The target is a four-helix bundle copper-binding protein: MRNEKLIHALGNCINHCNYCADACLDEENVKMMVKCIRTDRVCAEVCAALNQVLSTNYKDVQGLIDYCIKVCNACADECGKHDHKHCKDCAKACRECAEACKQYAA

The starting antibody Fv, with heavy (HC) and light (LC) chains each numbered sequentially: VH: QVQLVQSGAEVKKPGASVKVSCKASGYTFTDHILEWVRQAPRQGLEWMGEILPLVGLVRLNQKFKDRVTMTRDTSTSTVYMELSSLRSEDTAVYYCARDPVQDGREYWGQGTLVTVSS VL: DIVMTQTPLSLSVTPGQPASISCRSSQSLVYENGKQLLYWYLHKPGQPPQLLIYEASNRASGVPDRFSGSGSGTDFTLKISRVEAEDVGVYYCMQQRSLPLTFGGGTKVEIK

Predicted starting complex, target first:
């Protein structure tokens, strides 16, 4: 599979972001989590879009990769503000995904 | 400018239901929790529950869980609180309020007087 | 439920003088990263409640600097350095640490 390493990193990030957004809804203080929920959902969608494009032979992907790096780091920053395990795990997955994106070579 | 505009005063008999609306404007409706708080005559404030419009998540004071339904309509930026099986002690002013978490500002609706009398 | 106890129940103040209102919670209001989930409101006759202080010590937007909040854990104080006529009303503390959200019983502030 072309771009297999990055596709797997994106998949892991998607799963952690979706899980974190859902777990935030179970927190007693959900109003404190609303920004985290939104950034998780945005990050998951951007990672999914990049993941699908990288599965094709389309070559003009650097703009989407750069935006994905930006979104993953913003999501990691927001999730990293919270002490909950699902937030810490998501922040880690987003940082690792951003690093994998930086290592992309056409 | 943020506004929360509530529906008008209601007079109801015991056993009836009331549905109060709260129309939000001036901000991204789905970014904030909306709270419902009431005050009975000569009493303090009482929290009834809240709704997160982003996903429709509702959290209720267990005191009301079987009698209160909260819903939202994202197309009109409106939340609704319905209180059923009304009793005389439900006579109160009912407020909706937007949480201050993201910008340190909280906004309240003007209040809706619900009177329950025989 | 977290019980919120306010003292005093009422306060009669000469204009320009300080006022102090105490709020005690039955459980700690400390949340993640040290936030204190305690809120102060003013309810004036004929108006909805108005947020004064959020997270124990932060003034809400547009609230004069004569209002200040302090305290931690279970013991909190609202201070008005110089009471003005417009400050008349009932003051409530409220906790957001645990559901249900609960209010103190209120402190009525009057001008004497």
């Amino acid at each position: 599979m072309r771009n297999e390493k990055l596709i797997h990193a994106l998949g892991n990030c998607i799963n952690h972001c979706n899980y974190c957004a859902d777990a935030c809804l179970d927190e007693e203080n959900v109003k404190m989590m609303v920004k985290c929920i939104r950034t998780d959902r945005v990050c998951a969608e951007v990672c999914a879009a990049l993941n699908q494009v990288l599965s094709t032979n389309y070559k003009d992907v650097q703009g989407l990769i750069d935006y994905c790096i930006k979104v993953c780091n913003a999501c990691a920053d927001e999730c990293g503000k919270h002490d909950h395990k699902h937030c810490k795990d998501c922040a880690k997955a987003c940082r690792e995904c951003a690093e994998a994106c930086k290592q992309y070579a056409a | 400018q943020v506004q929360l505009v509530q529906s008008g005063a209601e007079v109801k008999k015991p056993g009836a239901s009331v549905k109060v609306s709260c129309k939000a404007s001036g901000y991204t409706f789905t970014d904030h929790i909306l709270e419902w708080v009431r005050q009975a005559p000569r009493q303090g404030l009482e929290w009834m529950g809240e709704i997160l419009p982003l996903v429709g998540l509702v959290r209720l004071n267990q005191k009301f869980k079987d009698r209160v339904t909260m819903t939202r309509d994202t197309s009109t930026s409106t939340v609704y609180m319905e209180l059923s099986s009304l009793r005389s002690e439900d006579t109160a002013v009912y407020y909706c309020a937007r949480d201050p978490v993201q910008d340190g500002r909280e906004y309240w609706g003007q209040g809706t007087l619900v009177t329950v009398s025989s | 439920d977290i019980v919120m106890t306010q003292t005093p129940l009422s306060l009669s103040v000469t204009p320009g003088q300080p006022a102090s209102i105490s709020c005690r919670s039955s459980q700690s209001l400390v949340y993640e990263n040290g936030k204190q989930l305690l809120y102060w409101y003013l309810h004036k006759p004929g108006q909805p409640p108005q947020l004064l202080i959020y997270e124990a010590s932060n003034r809400a937007s547009g609230v004069p600097d004569r209002f200040s909040g302090s305290g931690s854990g279970t013991d909190f104080t609202l201070k008005i350095s110089r009471v003005e006529a417009e400050d008349v009303g009932v003051y409530y503390c409220m906790q957001q640490r645990s559901l249900p959200l609960t209010f103190g019983g209120g402190t009525k502030v009057e001008i004497k």

Every structure and binding outcome here comes from prediction, and nothing has been measured.

Q: What do HC L57I and LC Y31F do to the starting design?

A: The modelled interface deteriorates, so the start remains the current lead. HC Ile57 contacts target Leu25, whereas leucine met Val30. LC Phe31 still rests against target Asn29 and Met32 but lacks the hydroxyl that hydrogen-bonded to His84. Either edit could be responsible.

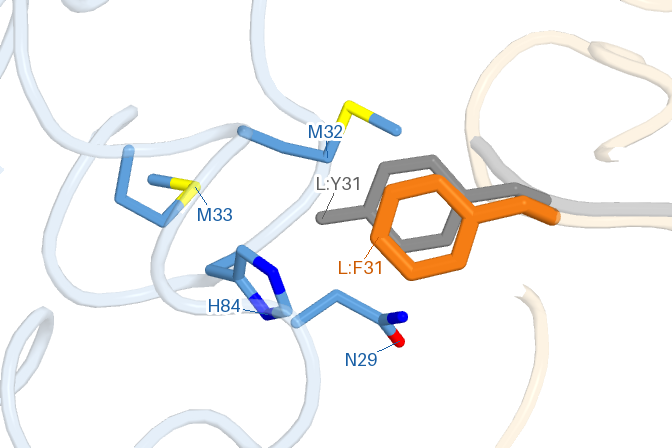
LC Y31F, with the old side chain gray, the new one orange, and target Asn29, Met32 and His84 blue. The close-ups each come from a single predicted structure, whose polar contacts are dashed; some don't hold up in repeat predictions, and the text doesn't count them.

Q: What about two new aromatic rings, HC Q102F and LC S98Y?

A: Predicted binding is about the same, and neither edit is kept. HC Phe102 reaches target Lys35, where glutamine had no steady partner, without evident benefit. LC Tyr98, like serine, only grazes target Glu28.

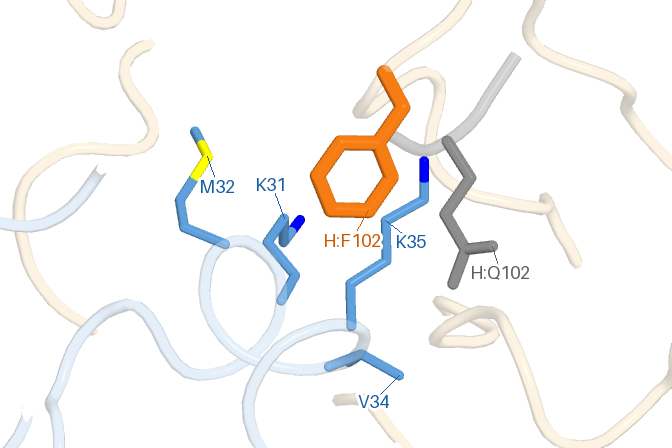
HC Q102F near target Val34 and Lys35.

Q: How does LC Y31W fare alongside LC S98K?

A: This variant is predicted to bind more weakly. LC Trp31 keeps contact with target Asn29 and Met32 but loses the His84 hydrogen bond. LC Lys98 lies against target Glu28 without forming a salt bridge, despite their opposite charges.

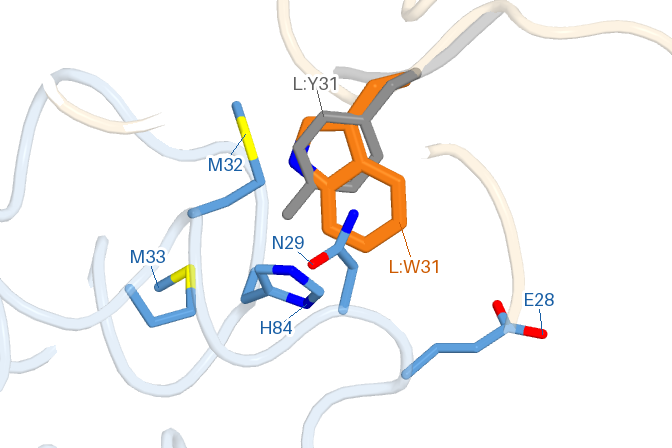
LC Y31W beside target Asn29, Met32 and His84.

Q: Suppose two side chains shrink, with HC E35D and LC Y31V?

A: The modelled interface holds level, and the current lead stays. HC Asp35 preserves the salt bridge to target Lys31, while LC Val31 retains only target Met32. LC Arg97 loses its backbone bond to target Asn29, but HC Ile33 and HC Gln102 gain packing around target Val34, which may compensate. Losing the bond to target His84 therefore need not bring a net predicted loss.

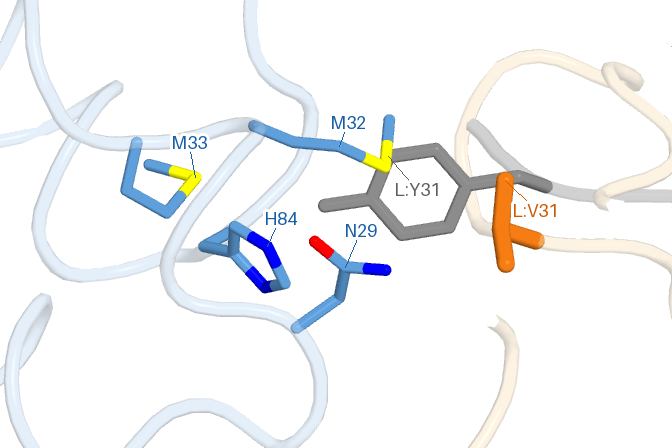
LC Y31V with target Asn29, Met32 and His84.

Q: What follows from LC N33K and LC L99N?

A: A predicted gain, and this variant becomes the current lead. In CDR-L1, LC Asn33 hydrogen-bonded to the backbone of target Lys81. The longer, positive lysine lies along that residue and forms a salt bridge with target Asp83. LC Asn99 keeps leucine's backbone bond to target Glu28, so the new charge pair is the likelier cause, though it is not tested alone.

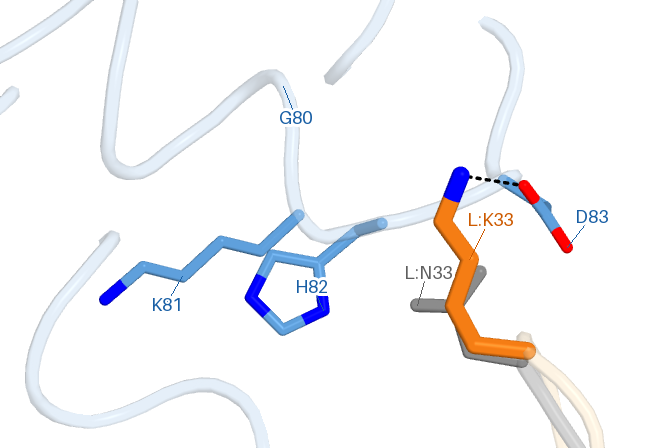
LC N33K beside target Lys81 and Asp83.

Q: And two more lysines, LC E32K and LC R97K?

A: Together they are predicted to weaken binding. LC Glu32 sat near the like-charged target Asp83, yet hydrogen-bonded to its backbone and to His82. Lysine gives up those bonds and merely leans on target His84. LC Lys97 also loses arginine's hydrogen bonds to target Asn29. The lost bonds plausibly outweigh any relief from repulsion.

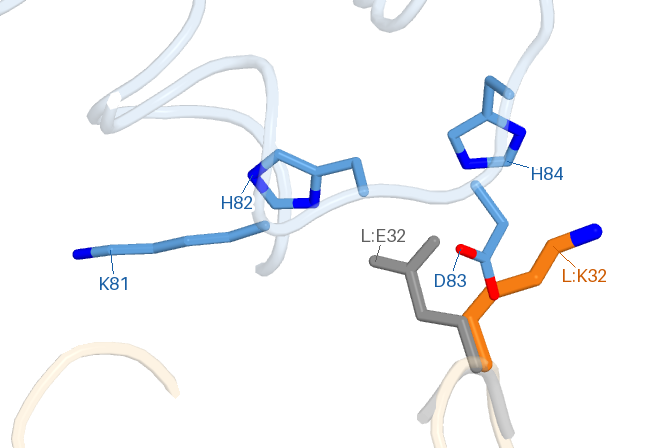
LC E32K with target His82, Asp83 and His84.

Q: Where do HC R59Y and LC Y31N take the design?

A: To a large predicted loss. In the current lead, HC Arg59 hydrogen-bonds to the target backbone at Leu25, Glu27 and Glu28, and LC Tyr31 covers target Asn29 and Met32. The variant cannot be placed reliably on the target, so there are no new contacts to explain the result.

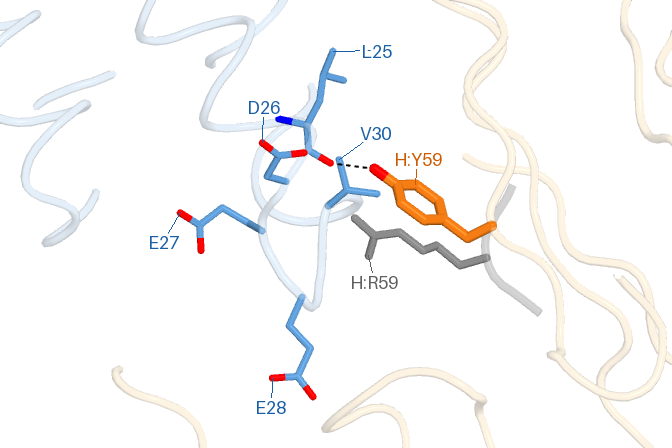
HC R59Y near target Leu25, Glu27 and Glu28.

Q: What happens when HC I33A, LC K35R and LC L101Y come together?

A: The modelled interface improves, and all three enter the current lead. HC Ala33 still meets target Lys31, while HC Leu52 gains contact with target Val30 and Lys31, and HC Leu54 with target Ile37. Perhaps the smaller residue lets CDR-H2 settle closer. LC Arg35 now brushes target Met32, and LC Tyr101 skims target Asn29 as well as Lys31. The gain comes despite HC Glu50 losing its salt bridge to target Lys31, and no single edit can claim it.

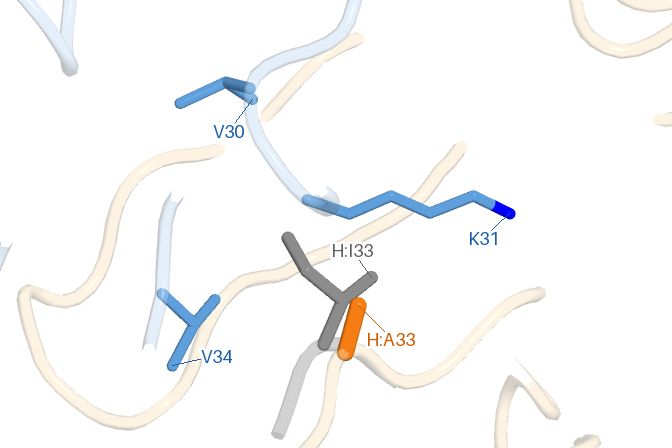
HC I33A facing target Val30, Lys31 and Val34.

Q: How does the complex respond to HC D31G with LC L37F?

A: The pair is predicted to destabilize it. Glycine removes the carboxylate with which HC Asp31 formed a salt bridge to target Arg38. LC Phe37 contacts target Met32 as leucine did, but its bulk may disturb CDR-L1, where LC Tyr31 and LC Glu32 lose hydrogen bonds to target His84 and Asp83, respectively.

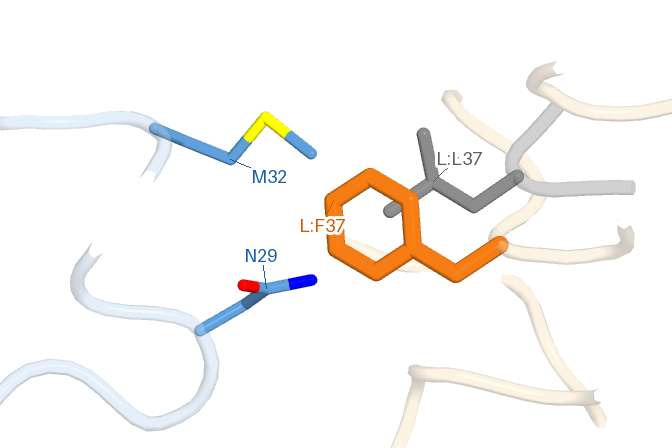
LC L37F beside target Asn29 and Met32.

Q: What is the effect of HC D99N and LC S98P?

A: There is little predicted change, and the current lead stands. HC position 99 remains at the fringe of target Lys31. LC Pro98 replaces serine's hydrogen bond to target Glu28 with simple packing. Other shifts may cancel out: LC Tyr101, for instance, gains a hydrogen bond to target Asn29 as LC Arg97 loses one.

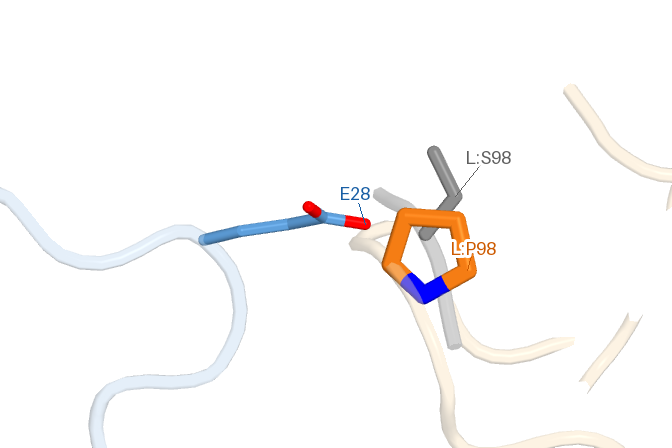
LC S98P next to target Glu28.

Q: What comes of HC T28D, HC Q102S and LC S98D?

A: The modelled interface deteriorates sharply. LC Asp98 puts a negative charge beside target Glu28, where serine offered a hydrogen bond. Repulsion may explain why neighbouring LC Arg97 loses its bonds to target Asn29. The HC edits could contribute too, since position 102 lets go of target Lys35 and position 28 loses a faint contact with target Arg38.

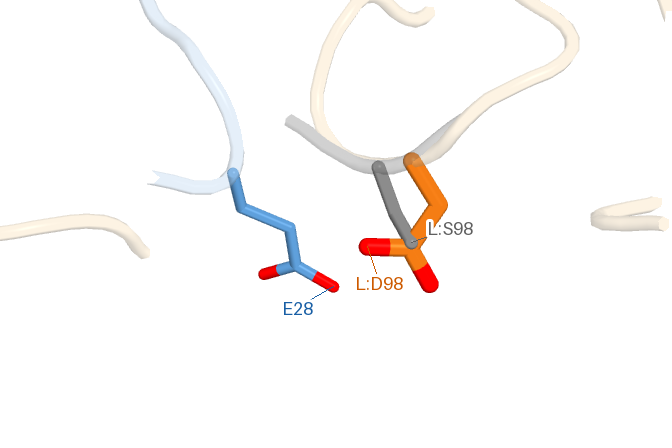
LC S98D next to target Glu28.

Q: How do the CDR-L1 edits LC E32H and LC L37S play out?

A: The variant is predicted to bind far more weakly. LC His32 touches target His84 in place of glutamate's bonds to His82 and Asp83. Small, polar LC Ser37 loses leucine's hydrophobic contact with target Met32. The disturbance reaches CDR-L3, where LC Arg97 no longer bonds to target Asn29.

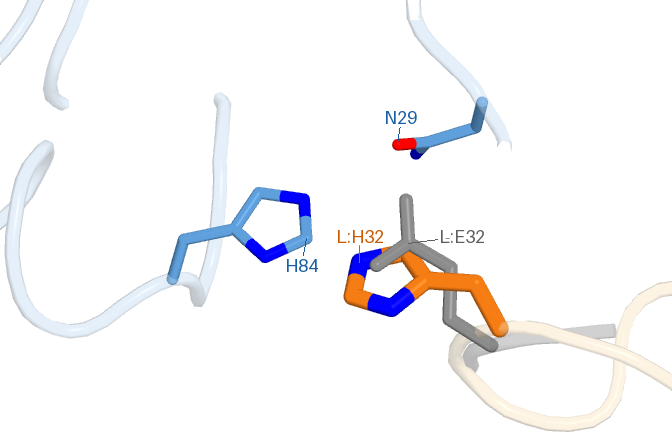
LC E32H near target Asn29 and His84, with the old binder laid onto the new pose.

Q: What do two leucines, HC P100L and LC N99L, bring?

A: They are predicted to strengthen binding, and both join the current lead. LC Leu99, the starting residue restored, nestles against target Glu28 and makes a backbone hydrogen bond to it, where asparagine had only a glancing contact. LC Tyr101 settles against target Lys31, although LC Ser98 loses its bond to target Glu28. HC position 100 has no steady target contact before or after, so any contribution from it is probably indirect.

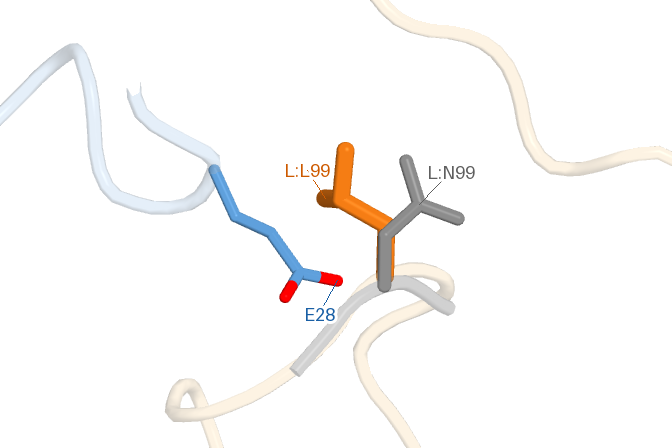
LC N99L beside target Glu28.

Q: What if HC V101A is paired with LC S98D?

A: The predicted loss is large. HC Val101 in CDR-H3 lay against target Lys31 and Met32, and the shorter alanine holds neither. LC Asp98 again brings like charge near target Glu28, and LC Arg97 again loses its backbone bond to target Asn29. The recurrence casts suspicion on the aspartate, although neither variant isolates it.

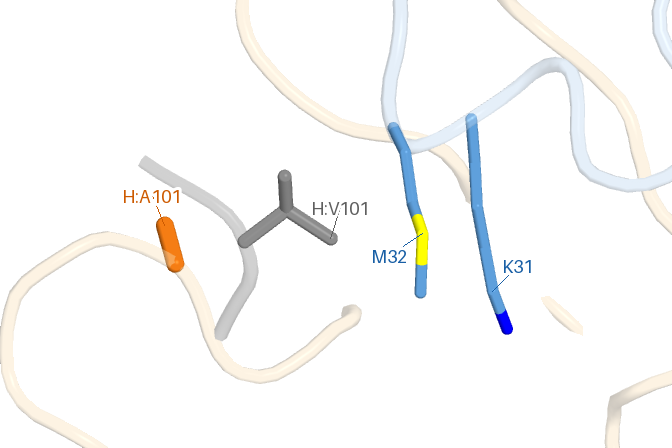
HC V101A with target Lys31 and Met32.

Q: How about LC E32R with LC Y101W?

A: These edits are predicted to destabilize the complex. LC Arg32 turns glutamate's like-charge approach to target Asp83 into a salt bridge, and bonds to His84 instead of His82. However, LC Lys33 loses its own bridge to that aspartate, so one charge pair seems simply to replace another. LC Trp101 contacts target Asn29, leaving tyrosine's place against Lys31.

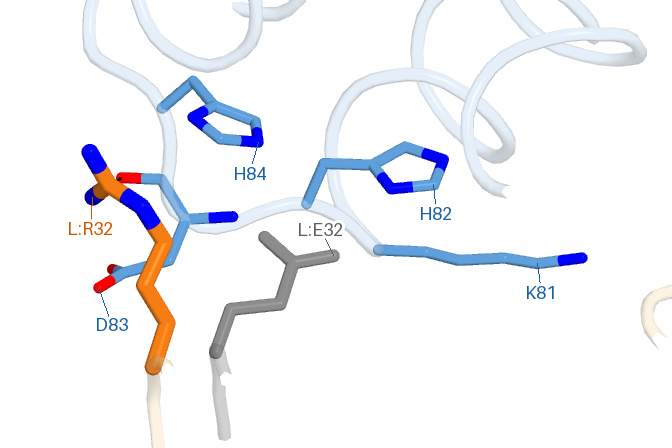
LC E32R beside target His82, Asp83 and His84.

Q: What results from LC R35S and LC Y101F?

A: Predicted binding is essentially unchanged, and the current lead is retained. LC Ser35 gives up a marginal contact with target Met32, and LC Phe101 touches target Lys31 more lightly than tyrosine did. HC Glu50 regains its salt bridge to that lysine, possibly making up the difference.

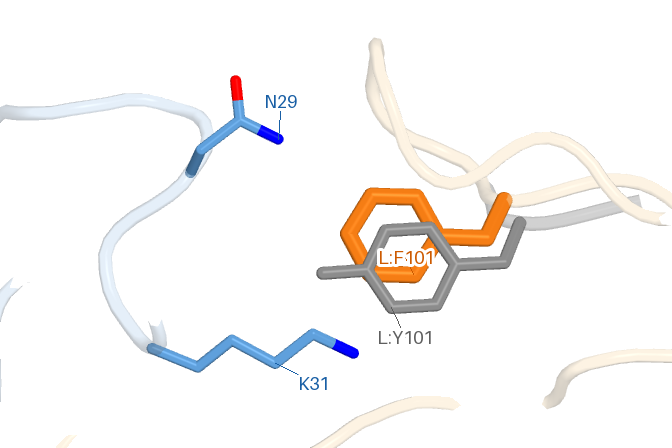
LC Y101F near target Asn29 and Lys31.

Q: What do HC L52D and HC L54E do in CDR-H2?

A: They are predicted to weaken binding greatly. HC Leu52 covered target Val30, Lys31 and Val34, and HC Leu54 lay against target Ile37 and Arg38. No dependable bound arrangement emerges for the variant. Burying carboxylates against this largely hydrophobic patch is probably costly, even with positive residues nearby.

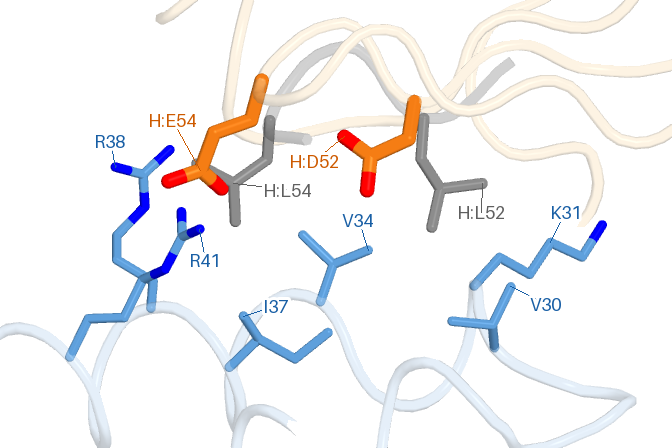
HC L52D and HC L54E near target Val30, Lys31, Val34, Ile37 and Arg38, with the variant laid onto the earlier design's pose.

The best design overall carries HC I33A, HC P100L, LC N33K, LC K35R and LC L101Y, and is predicted to bind far more tightly than the start, with a confidently modelled interface: VH: QVQLVQSGAEVKKPGASVKVSCKASGYTFTDHALEWVRQAPRQGLEWMGEILPLVGLVRLNQKFKDRVTMTRDTSTSTVYMELSSLRSEDTAVYYCARDLVQDGREYWGQGTLVTVSS VL: DIVMTQTPLSLSVTPGQPASISCRSSQSLVYEKGRQLLYWYLHKPGQPPQLLIYEASNRASGVPDRFSGSGSGTDFTLKISRVEAEDVGVYYCMQQRSLPYTFGGGTKVEIK

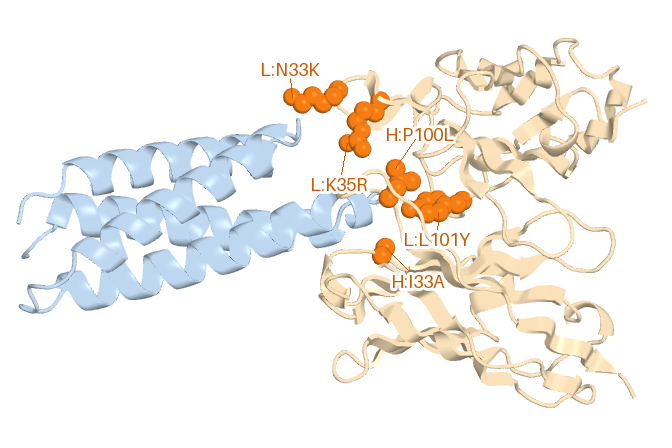
The final complex, with the target pale blue, the binder pale orange and side chains that differ from the start as orange spheres.

On the target's helical surface, the predictions favor hydrophobic cover: HC Leu52 and HC Leu54 over target Val30, Val34 and Ile37, and HC Val101 and LC Leu37 against target Met32. Acids flank this patch, with HC Asp31 pairing with target Arg38 and HC Glu35 with target Lys31, where a small residue at HC position 33 also fits.

Along the target's loops, they favor hydrogen bonds and well-placed charge. LC Glu32 and LC Lys33 engage target His82 and Asp83, while HC Arg59, LC Gln96, LC Arg97 and LC Leu99 hold target Glu27 through Asn29. No variant replacing LC Tyr31 brings a predicted gain, though one with valine holds level.

The predictions argue against acids at LC position 98 or HC positions 52 and 54, against shrinking the residues that cover target Met32, and against trading the hydrogen bonds of LC Glu32 for an apparently better charge match. Because the edits always come in combination, each of these preferences remains an inference.